Scientist: The target is a tail assembly chaperone from unclassified Caudoviricetes: MTMNKTTGQFETADGTVHEGIRIMLQDKLQLERTARIKKWDVQESPFTTTAFLVWHAAKREKITELSFEEFSDQIIDATMDTEGDDSDLAQS

The starting nanobody, numbered sequentially along its chain, is: QVQLQESGGGLVQPGGSLRLSCAASGSVSSLTSMGWYRQAPGKQREPVAISPPKGKTEYAEPVKGRFTISRDNAQNKVYLQMNSLKPEDTAVYYCWLLDYEDFSQSWGQGTQVTVSS

Predicted complex (target, then binder):
């Protein structure tokens, strides 16, 4: 059985890189609630979608204290990486 | 789990063209953004061209007018036509996919593009 793990990373304008930020179900749920309230079309906005997930996870982990708007204005980019564990250990 | 496999990279002279291809396999939903990032030596990975499932295709400013992204959604493929190549386009080009059903994000292993005389 393969188990997926999604982590995020972002780079600030001064060149500092923050990585290994675990994206959790609660971050995804908050994106959906926020998108409904703000009337974001998530599927037209891959950068906003990614930035929000990384920001919310970073905020939850106390890596940043910025608001989402401040985060979006100050970072160079944010990306995520999803890995599967192709291992037989899932059966044990 | 989604696997991405790029092809089409290589060595080309300035002014030349290359066409990159990427095939997505595995558990790919019908709602994805696909696109291309690149990473030059010593630099962070940067977006080049992104094709969302809805709305406008986005291009990085340095490649506008020279690069064209296209998709074959039936086969889960994305392409990057790169024309008028310049030495500054030299990088490893990565296929990228965001799946909106689970907000997973996947990357290919990369294909080298080298623009040199």

Colleague: Nothing here is measured; all structures and effects on binding are model predictions.

Scientist: Binder Lys54, in CDR2, forms a salt bridge with target Asp41 and rests against Gln43 and Glu44. Does Lys54→Arg improve the predicted fit?

Colleague: No, predicted binding is about the same. Arginine keeps the salt bridge and hydrogen-bonds to Gln43 but leaves Glu44, apparently an even trade. The starting design remains the reference.

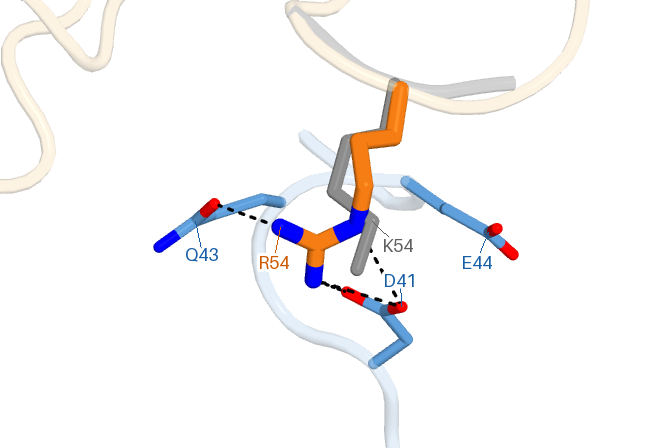
Lys54→Arg beside target Asp41, Gln43 and Glu44, with the old side chain gray, the new one orange and target residues blue. Only one of the repeated predictions is pictured each time, with dashes for its possible hydrogen bonds; the discussion ignores those that don't recur across predictions.

Scientist: Pro52, also in CDR2, touches target Pro46. What is your verdict on Pro52→Met: help, hindrance or neither?

Colleague: A predicted help, and it enters the reference. Methionine keeps Pro46 and also reaches target Glu44, as does binder Lys56. A longer, flexible side chain probably covers this loop better.

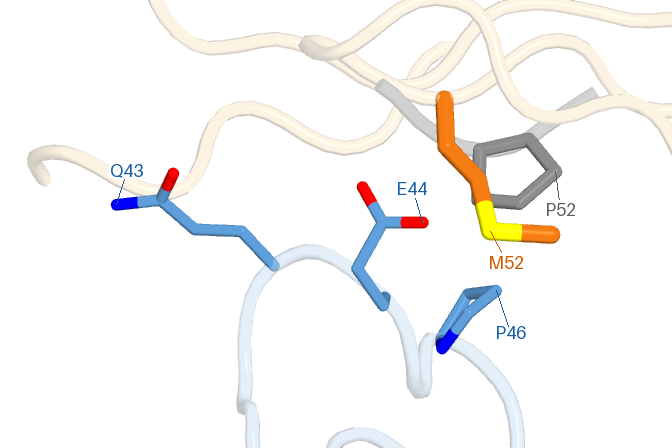
Pro52→Met with target Gln43, Glu44 and Pro46.

Scientist: Pro53 lies against target Gln43, and CDR3's Ser104 against target Thr82. Classify predicted binding with Pro53→Leu and Ser104→Val: increased, decreased or unchanged?

Colleague: Greatly decreased. Both contacts persist and Leu53 adds a backbone hydrogen bond to target Glu44, but binder Gln105 loses its backbone pairing with Thr82. Branched valine may disturb that pairing, though either edit could be responsible.

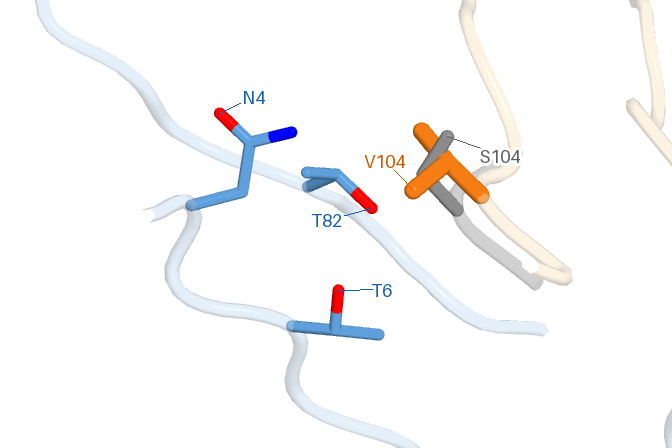
Ser104→Val with target Asn4, Thr6 and Thr82.

Scientist: In CDR3, Leu98 touches target Pro46, while Phe103 nestles among target Lys28, Leu31, Val42, Thr49 and Leu53. Is binding preserved, improved or reduced after Leu98→Ser and Phe103→Glu?

Colleague: Sharply reduced in the prediction, with no reliable bound arrangement. Both edits remove hydrophobic surface, and burying glutamate in a largely nonpolar pocket is probably costly.

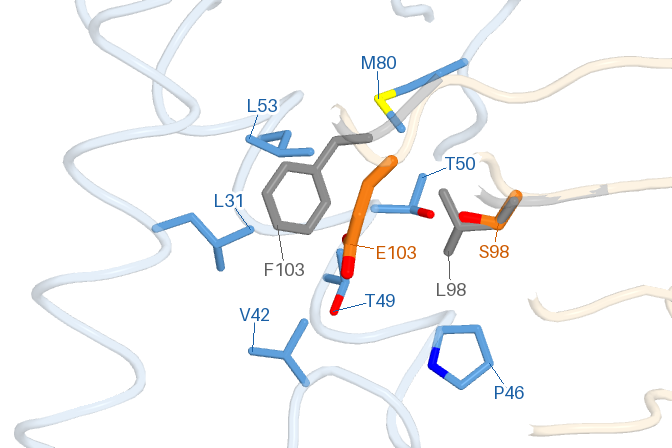
Phe103→Glu and Leu98→Ser overlaid on the reference pose, near target Leu31, Val42, Pro46 and Leu53.

Scientist: CDR3's Tyr100 covers target Val42 and Gln43, beside Pro53's contact with Gln43. Would you estimate that Pro53→Ile with Tyr100→Ser strengthens, weakens or preserves binding?

Colleague: Weakens, by this estimate. Ile53 keeps Gln43 and gains a backbone hydrogen bond to target Glu44, but Ser100 only grazes its partners. Losing the ring's coverage is a plausible cause.

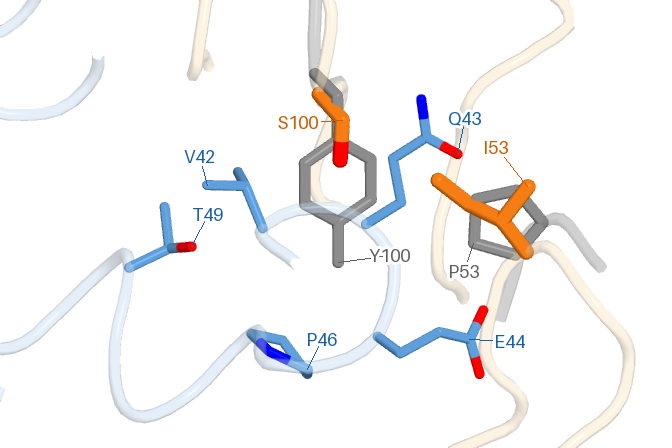
Tyr100→Ser and Pro53→Ile with target Val42, Gln43 and Glu44.

Scientist: CDR3's Gln105 hydrogen-bonds to target Thr50 and the Met80 backbone, touches Met80, and pairs backbones with Thr82. If we introduced Gln105→Glu plus Tyr100→Asn, replacing the ring over target Val42 and Gln43, should we expect improvement?

Colleague: No, expect a steep decline, with no dependable pose. Glutamate lacks the amide's hydrogen-bond donor and would bury a charge, while asparagine covers less than tyrosine. Either might matter.

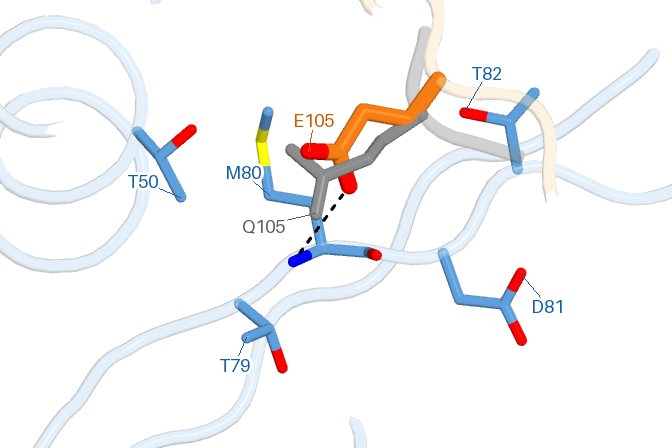
Gln105→Glu with target Thr50, Met80 and Thr82.

Scientist: Does Leu98→Pro alone improve complementarity where leucine meets target Pro46?

Colleague: No, predicted binding is much worse, and the model cannot place the binder confidently. Proline shortens the side chain and removes a backbone donor, so both packing and CDR3's shape may suffer.

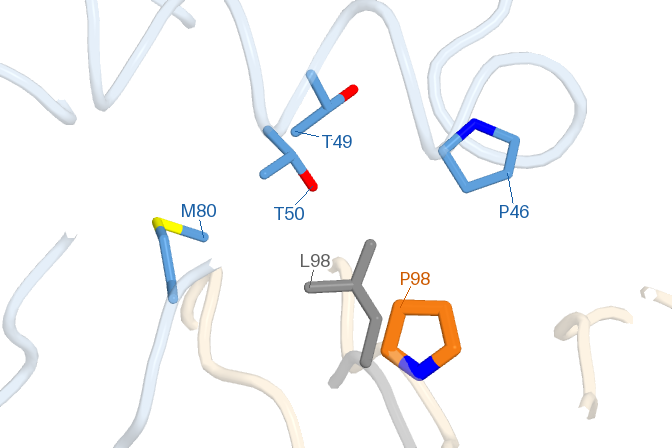
Leu98→Pro with target Pro46, Thr49, Thr50 and Met80.

Scientist: Tyr100 sits on target Val42 and Gln43, and Ser104 on Thr82. Would Tyr100→Lys with Ser104→Asp help, hinder or do neither?

Colleague: Hinder, the model predicts. Asp104 gains a salt bridge to target Lys28 and a hydrogen bond to Thr6, but Lys100 merely brushes Gln43, and binder Phe103 loses target Thr49. The polar gains apparently don't repay the lost packing.

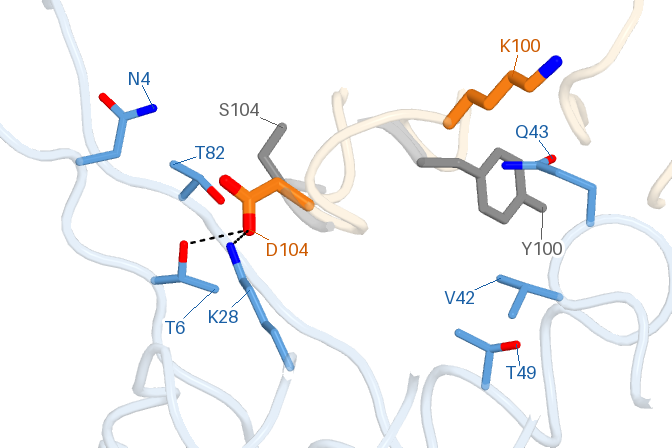
Ser104→Asp and Tyr100→Lys with target Thr6, Lys28, Val42, Gln43 and Thr82.

Scientist: Lys54 now contacts target Asp41 and Glu44, while Gln105 bonds to target Thr50, Met80 and Thr82. How would you classify Lys54→Arg with Gln105→Met?

Colleague: Predicted binding is increased, and the reference takes both edits. Arg54 forms salt bridges with Asp41 and Glu44 and hydrogen-bonds to Gln43. Met105 gives up the side-chain hydrogen bonds but fits against Thr50 and Met80, keeping the Thr82 backbone pairing. Arginine alone was neutral earlier, which points toward methionine's nonpolar packing, but the background differs, so the credit stays uncertain.

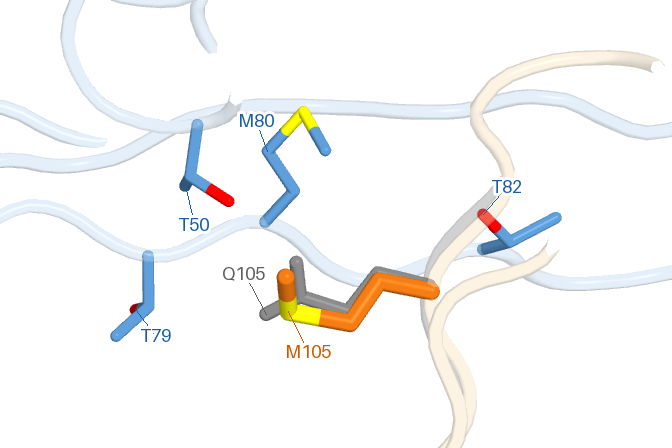
Gln105→Met with target Thr50, Thr79, Met80 and Thr82.

Scientist: Pro53 touches target Gln43, and Phe103 fills the pocket by target Leu31 and Leu53. Do Pro53→Tyr and Phe103→Arg preserve, improve or reduce binding?

Colleague: They reduce it heavily in the model, leaving no trustworthy pose. Arginine would bring charge into a greasy pocket beside positive target Lys28, though the bulky tyrosine may contribute.

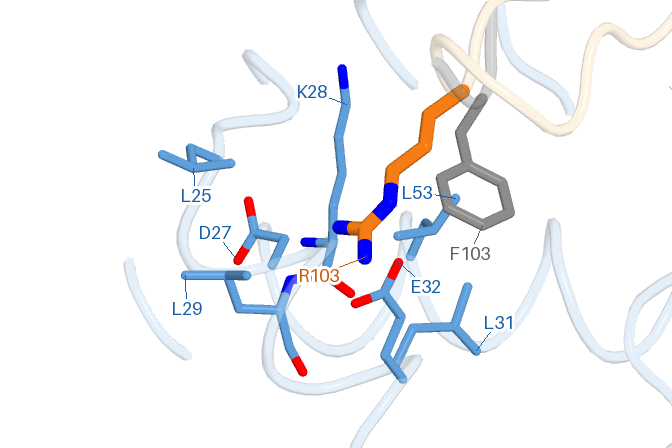
Phe103→Arg overlaid on the reference pose, near target Lys28, Leu31, Glu32 and Leu53.

Scientist: In CDR2, Ile50 contacts target Pro46 and Phe47, and Met52 contacts Glu44 and Pro46. What is your best estimate for Ile50→Val with Met52→Lys?

Colleague: Stronger predicted binding, so both join the reference. Val50 retains only Phe47. Lys52 keeps methionine's contacts and hydrogen-bonds to the Glu44 backbone, and its charge probably suits this acidic loop. Binder Ser33 gains target Pro46, and framework Tyr37 bonds to target Asp77, although Met105 loses Thr50. The two edits' shares can't be separated.

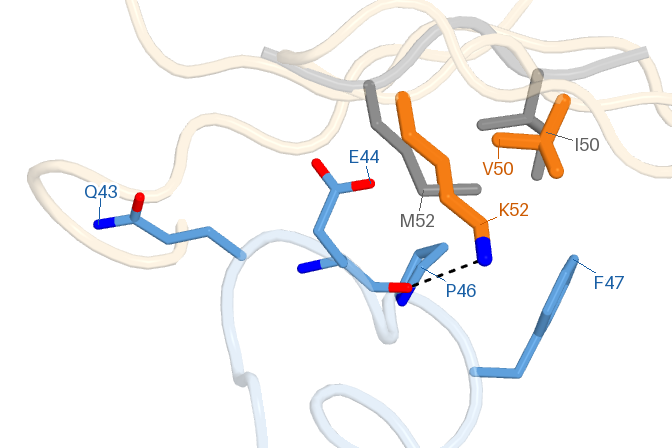
Met52→Lys and Ile50→Val with target Glu44, Pro46 and Phe47.

Scientist: CDR1's Ser33 now touches target Pro46, and Val50 touches Phe47. Should we expect Ser33→Arg with Val50→Ala to improve the binder?

Colleague: No, expect a large decline, without a convincing complex. Arginine may crowd Pro46, while alanine may be too short to reach Phe47.

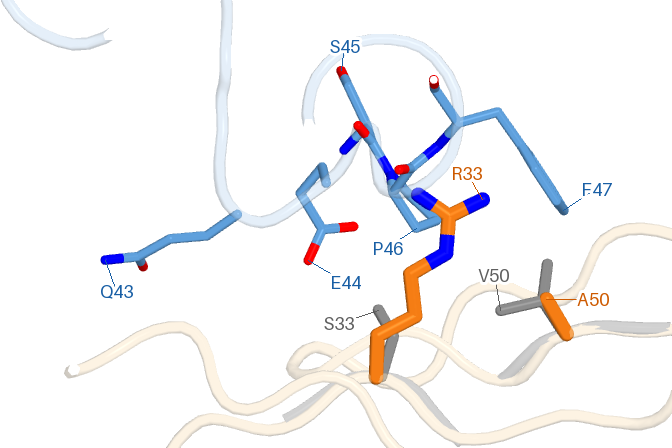
Ser33→Arg and Val50→Ala overlaid on the reference pose, near target Glu44, Pro46 and Phe47.

Scientist: Does Pro53→Ser alone improve the fit where proline meets target Gln43?

Colleague: No, predicted binding is essentially unchanged, and the reference keeps proline. Serine hydrogen-bonds to target Glu44 and the Gln43 backbone, while binder Trp96 loses target Phe47. The new bonds may simply replace bonds to water.

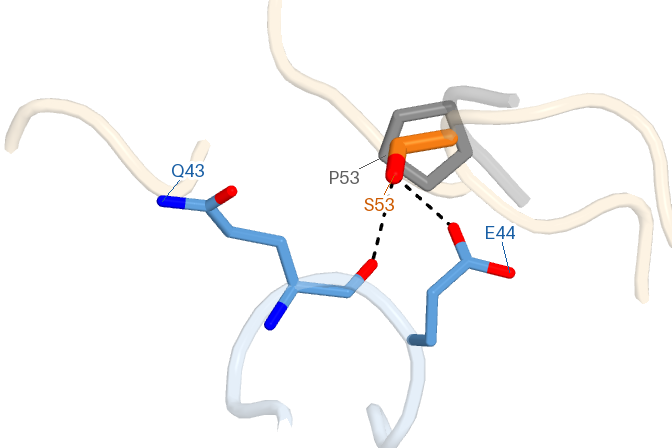
Pro53→Ser with target Gln43 and Glu44.

Scientist: Leu98 meets target Pro46, and Phe103 occupies the target's Leu31 pocket. Your verdict on Leu98→Thr with Phe103→Thr?

Colleague: A major predicted hindrance; no clear pose emerges. Threonine is probably too short and polar to replace these hydrophobic side chains.

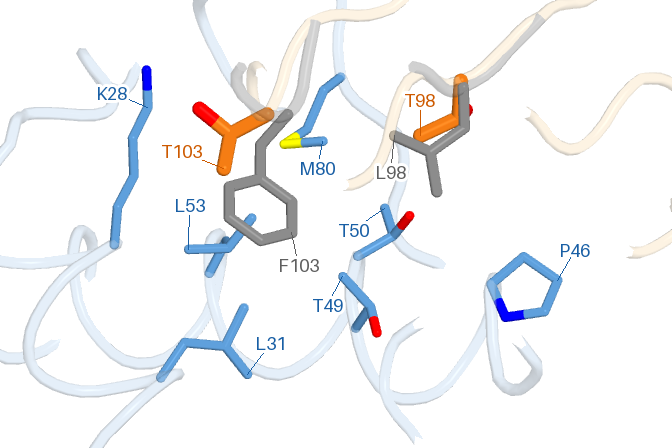
Phe103→Thr and Leu98→Thr overlaid on the reference pose, near target Leu31, Pro46, Thr49 and Leu53.

Scientist: Ser33 rests on target Pro46, and Ser104 on Thr82. Is binding increased, decreased or unchanged by Ser33→Arg with Ser104→Thr?

Colleague: Greatly decreased by prediction, with the binder's placement uncertain. Arg33 again accompanies a collapse, suggesting crowding, but threonine's branch at 104 could also hurt.

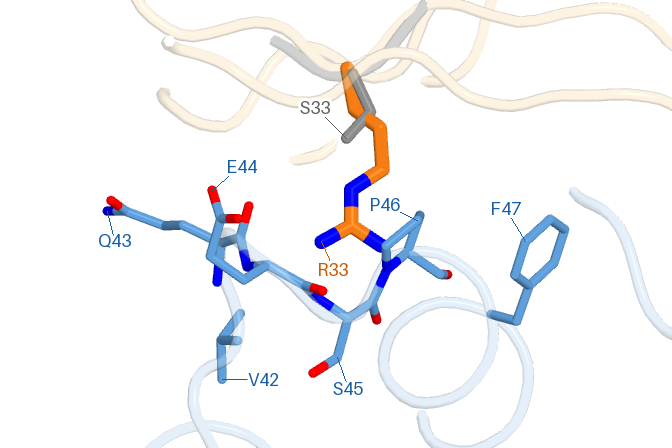
Ser33→Arg overlaid on the reference pose, near target Gln43, Glu44, Pro46 and Phe47.

Scientist: Is binding preserved, improved or reduced when Tyr100→Val alone replaces the ring on target Val42 and Gln43?

Colleague: Severely reduced in the model, which finds no secure pose. Hydrophobicity alone seems insufficient; the ring's breadth probably matters. Why the serine and lysine variants fare less badly is unclear.

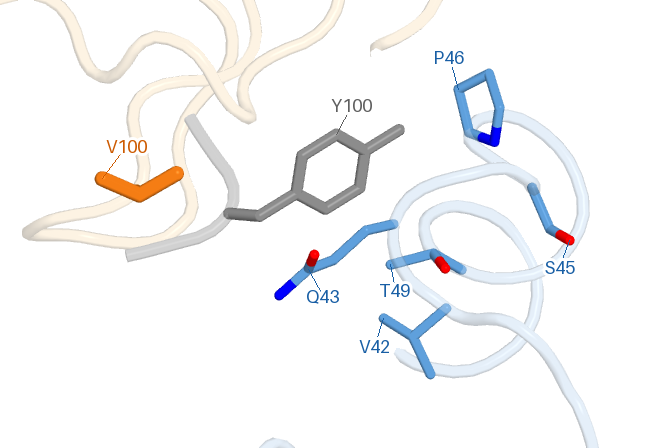
Tyr100→Val overlaid on the reference pose, near target Val42, Gln43 and Pro46.

Scientist: What is your estimate for Ser33→Met with Ser104→Asn, at the serines touching target Pro46 and Thr82?

Colleague: Much weaker predicted binding, with no credible pose. Both edits add bulk where space may be tight, though neither is isolated.

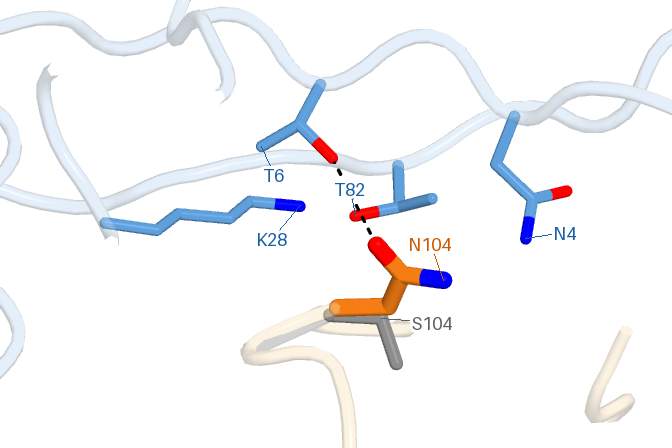
Ser104→Asn with target Asn4, Thr6, Lys28 and Thr82.

Scientist: If we introduced only Phe103→Ser, in the pocket of target Lys28, Leu31, Val42, Thr49 and Leu53, should we expect improvement?

Colleague: No, expect a sharp fall and no well-defined complex. Serine would leave the pocket mostly empty. This single edit suggests that the ring is an anchor, consistent with the paired edits here.

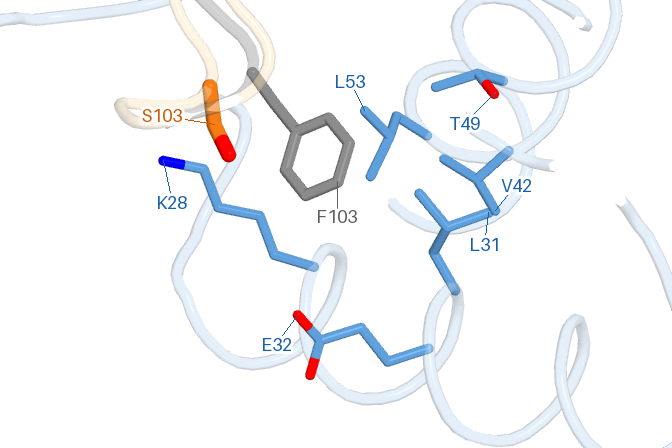
Phe103→Ser overlaid on the reference pose, near target Lys28, Leu31, Val42, Thr49 and Leu53.

Scientist: Leu98 contacts target Pro46, and the backbone of CDR3's Asp102 hydrogen-bonds to target Lys28. Do Leu98→Gln and Asp102→Gln improve complementarity?

Colleague: No, predicted binding worsens greatly. Both contacts survive and Gln98 adds a hydrogen bond to target Thr50, while binder Ser33 loses Pro46. The contacts hardly explain so large a drop; burying an amide or removing negative charge near Lys28 might.

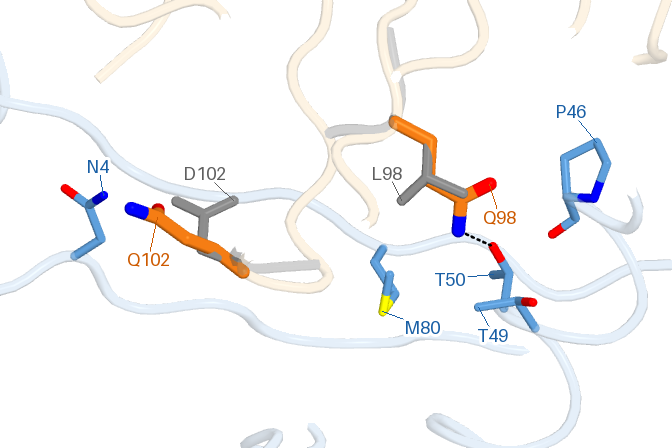
Leu98→Gln and Asp102→Gln with target Asn4, Pro46, Thr50 and Met80.

Scientist: Which design is best overall?

Colleague: The reference carrying Ile50→Val, Pro52→Lys (by way of methionine), Lys54→Arg and Gln105→Met. It has a confidently modelled interface and is predicted to bind far better than the start: QVQLQESGGGLVQPGGSLRLSCAASGSVSSLTSMGWYRQAPGKQREPVAVSKPRGKTEYAEPVKGRFTISRDNAQNKVYLQMNSLKPEDTAVYYCWLLDYEDFSMSWGQGTQVTVSS

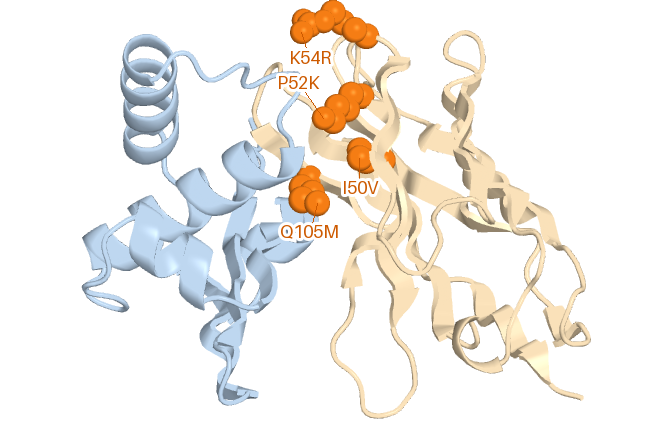
The final complex, with the target pale blue, the binder pale orange and changed side chains as orange spheres.

Scientist: So what does this target want from a binder?

Colleague: The predictions favor a hydrophobic CDR3: Phe103 in the pocket around target Leu31 and Leu53, Tyr100 across Val42 and Gln43, and Leu98 against Pro46. Methionine suits binder position 105, lying against target Met80 while its backbone pairs with Thr82. In CDR2, they favor long, positive side chains at 52 and 54 facing the acidic loop of target Asp41 and Glu44, with valine at 50 against Phe47. Position 53 accepts proline or serine.

They disfavor shrinking the aromatic anchors, placing charge at 103 or replacing Leu98. Larger residues at binder 33, 53 and 104 also look risky, though that evidence comes only from paired edits. Extra hydrogen bonds seem a poor exchange for lost packing.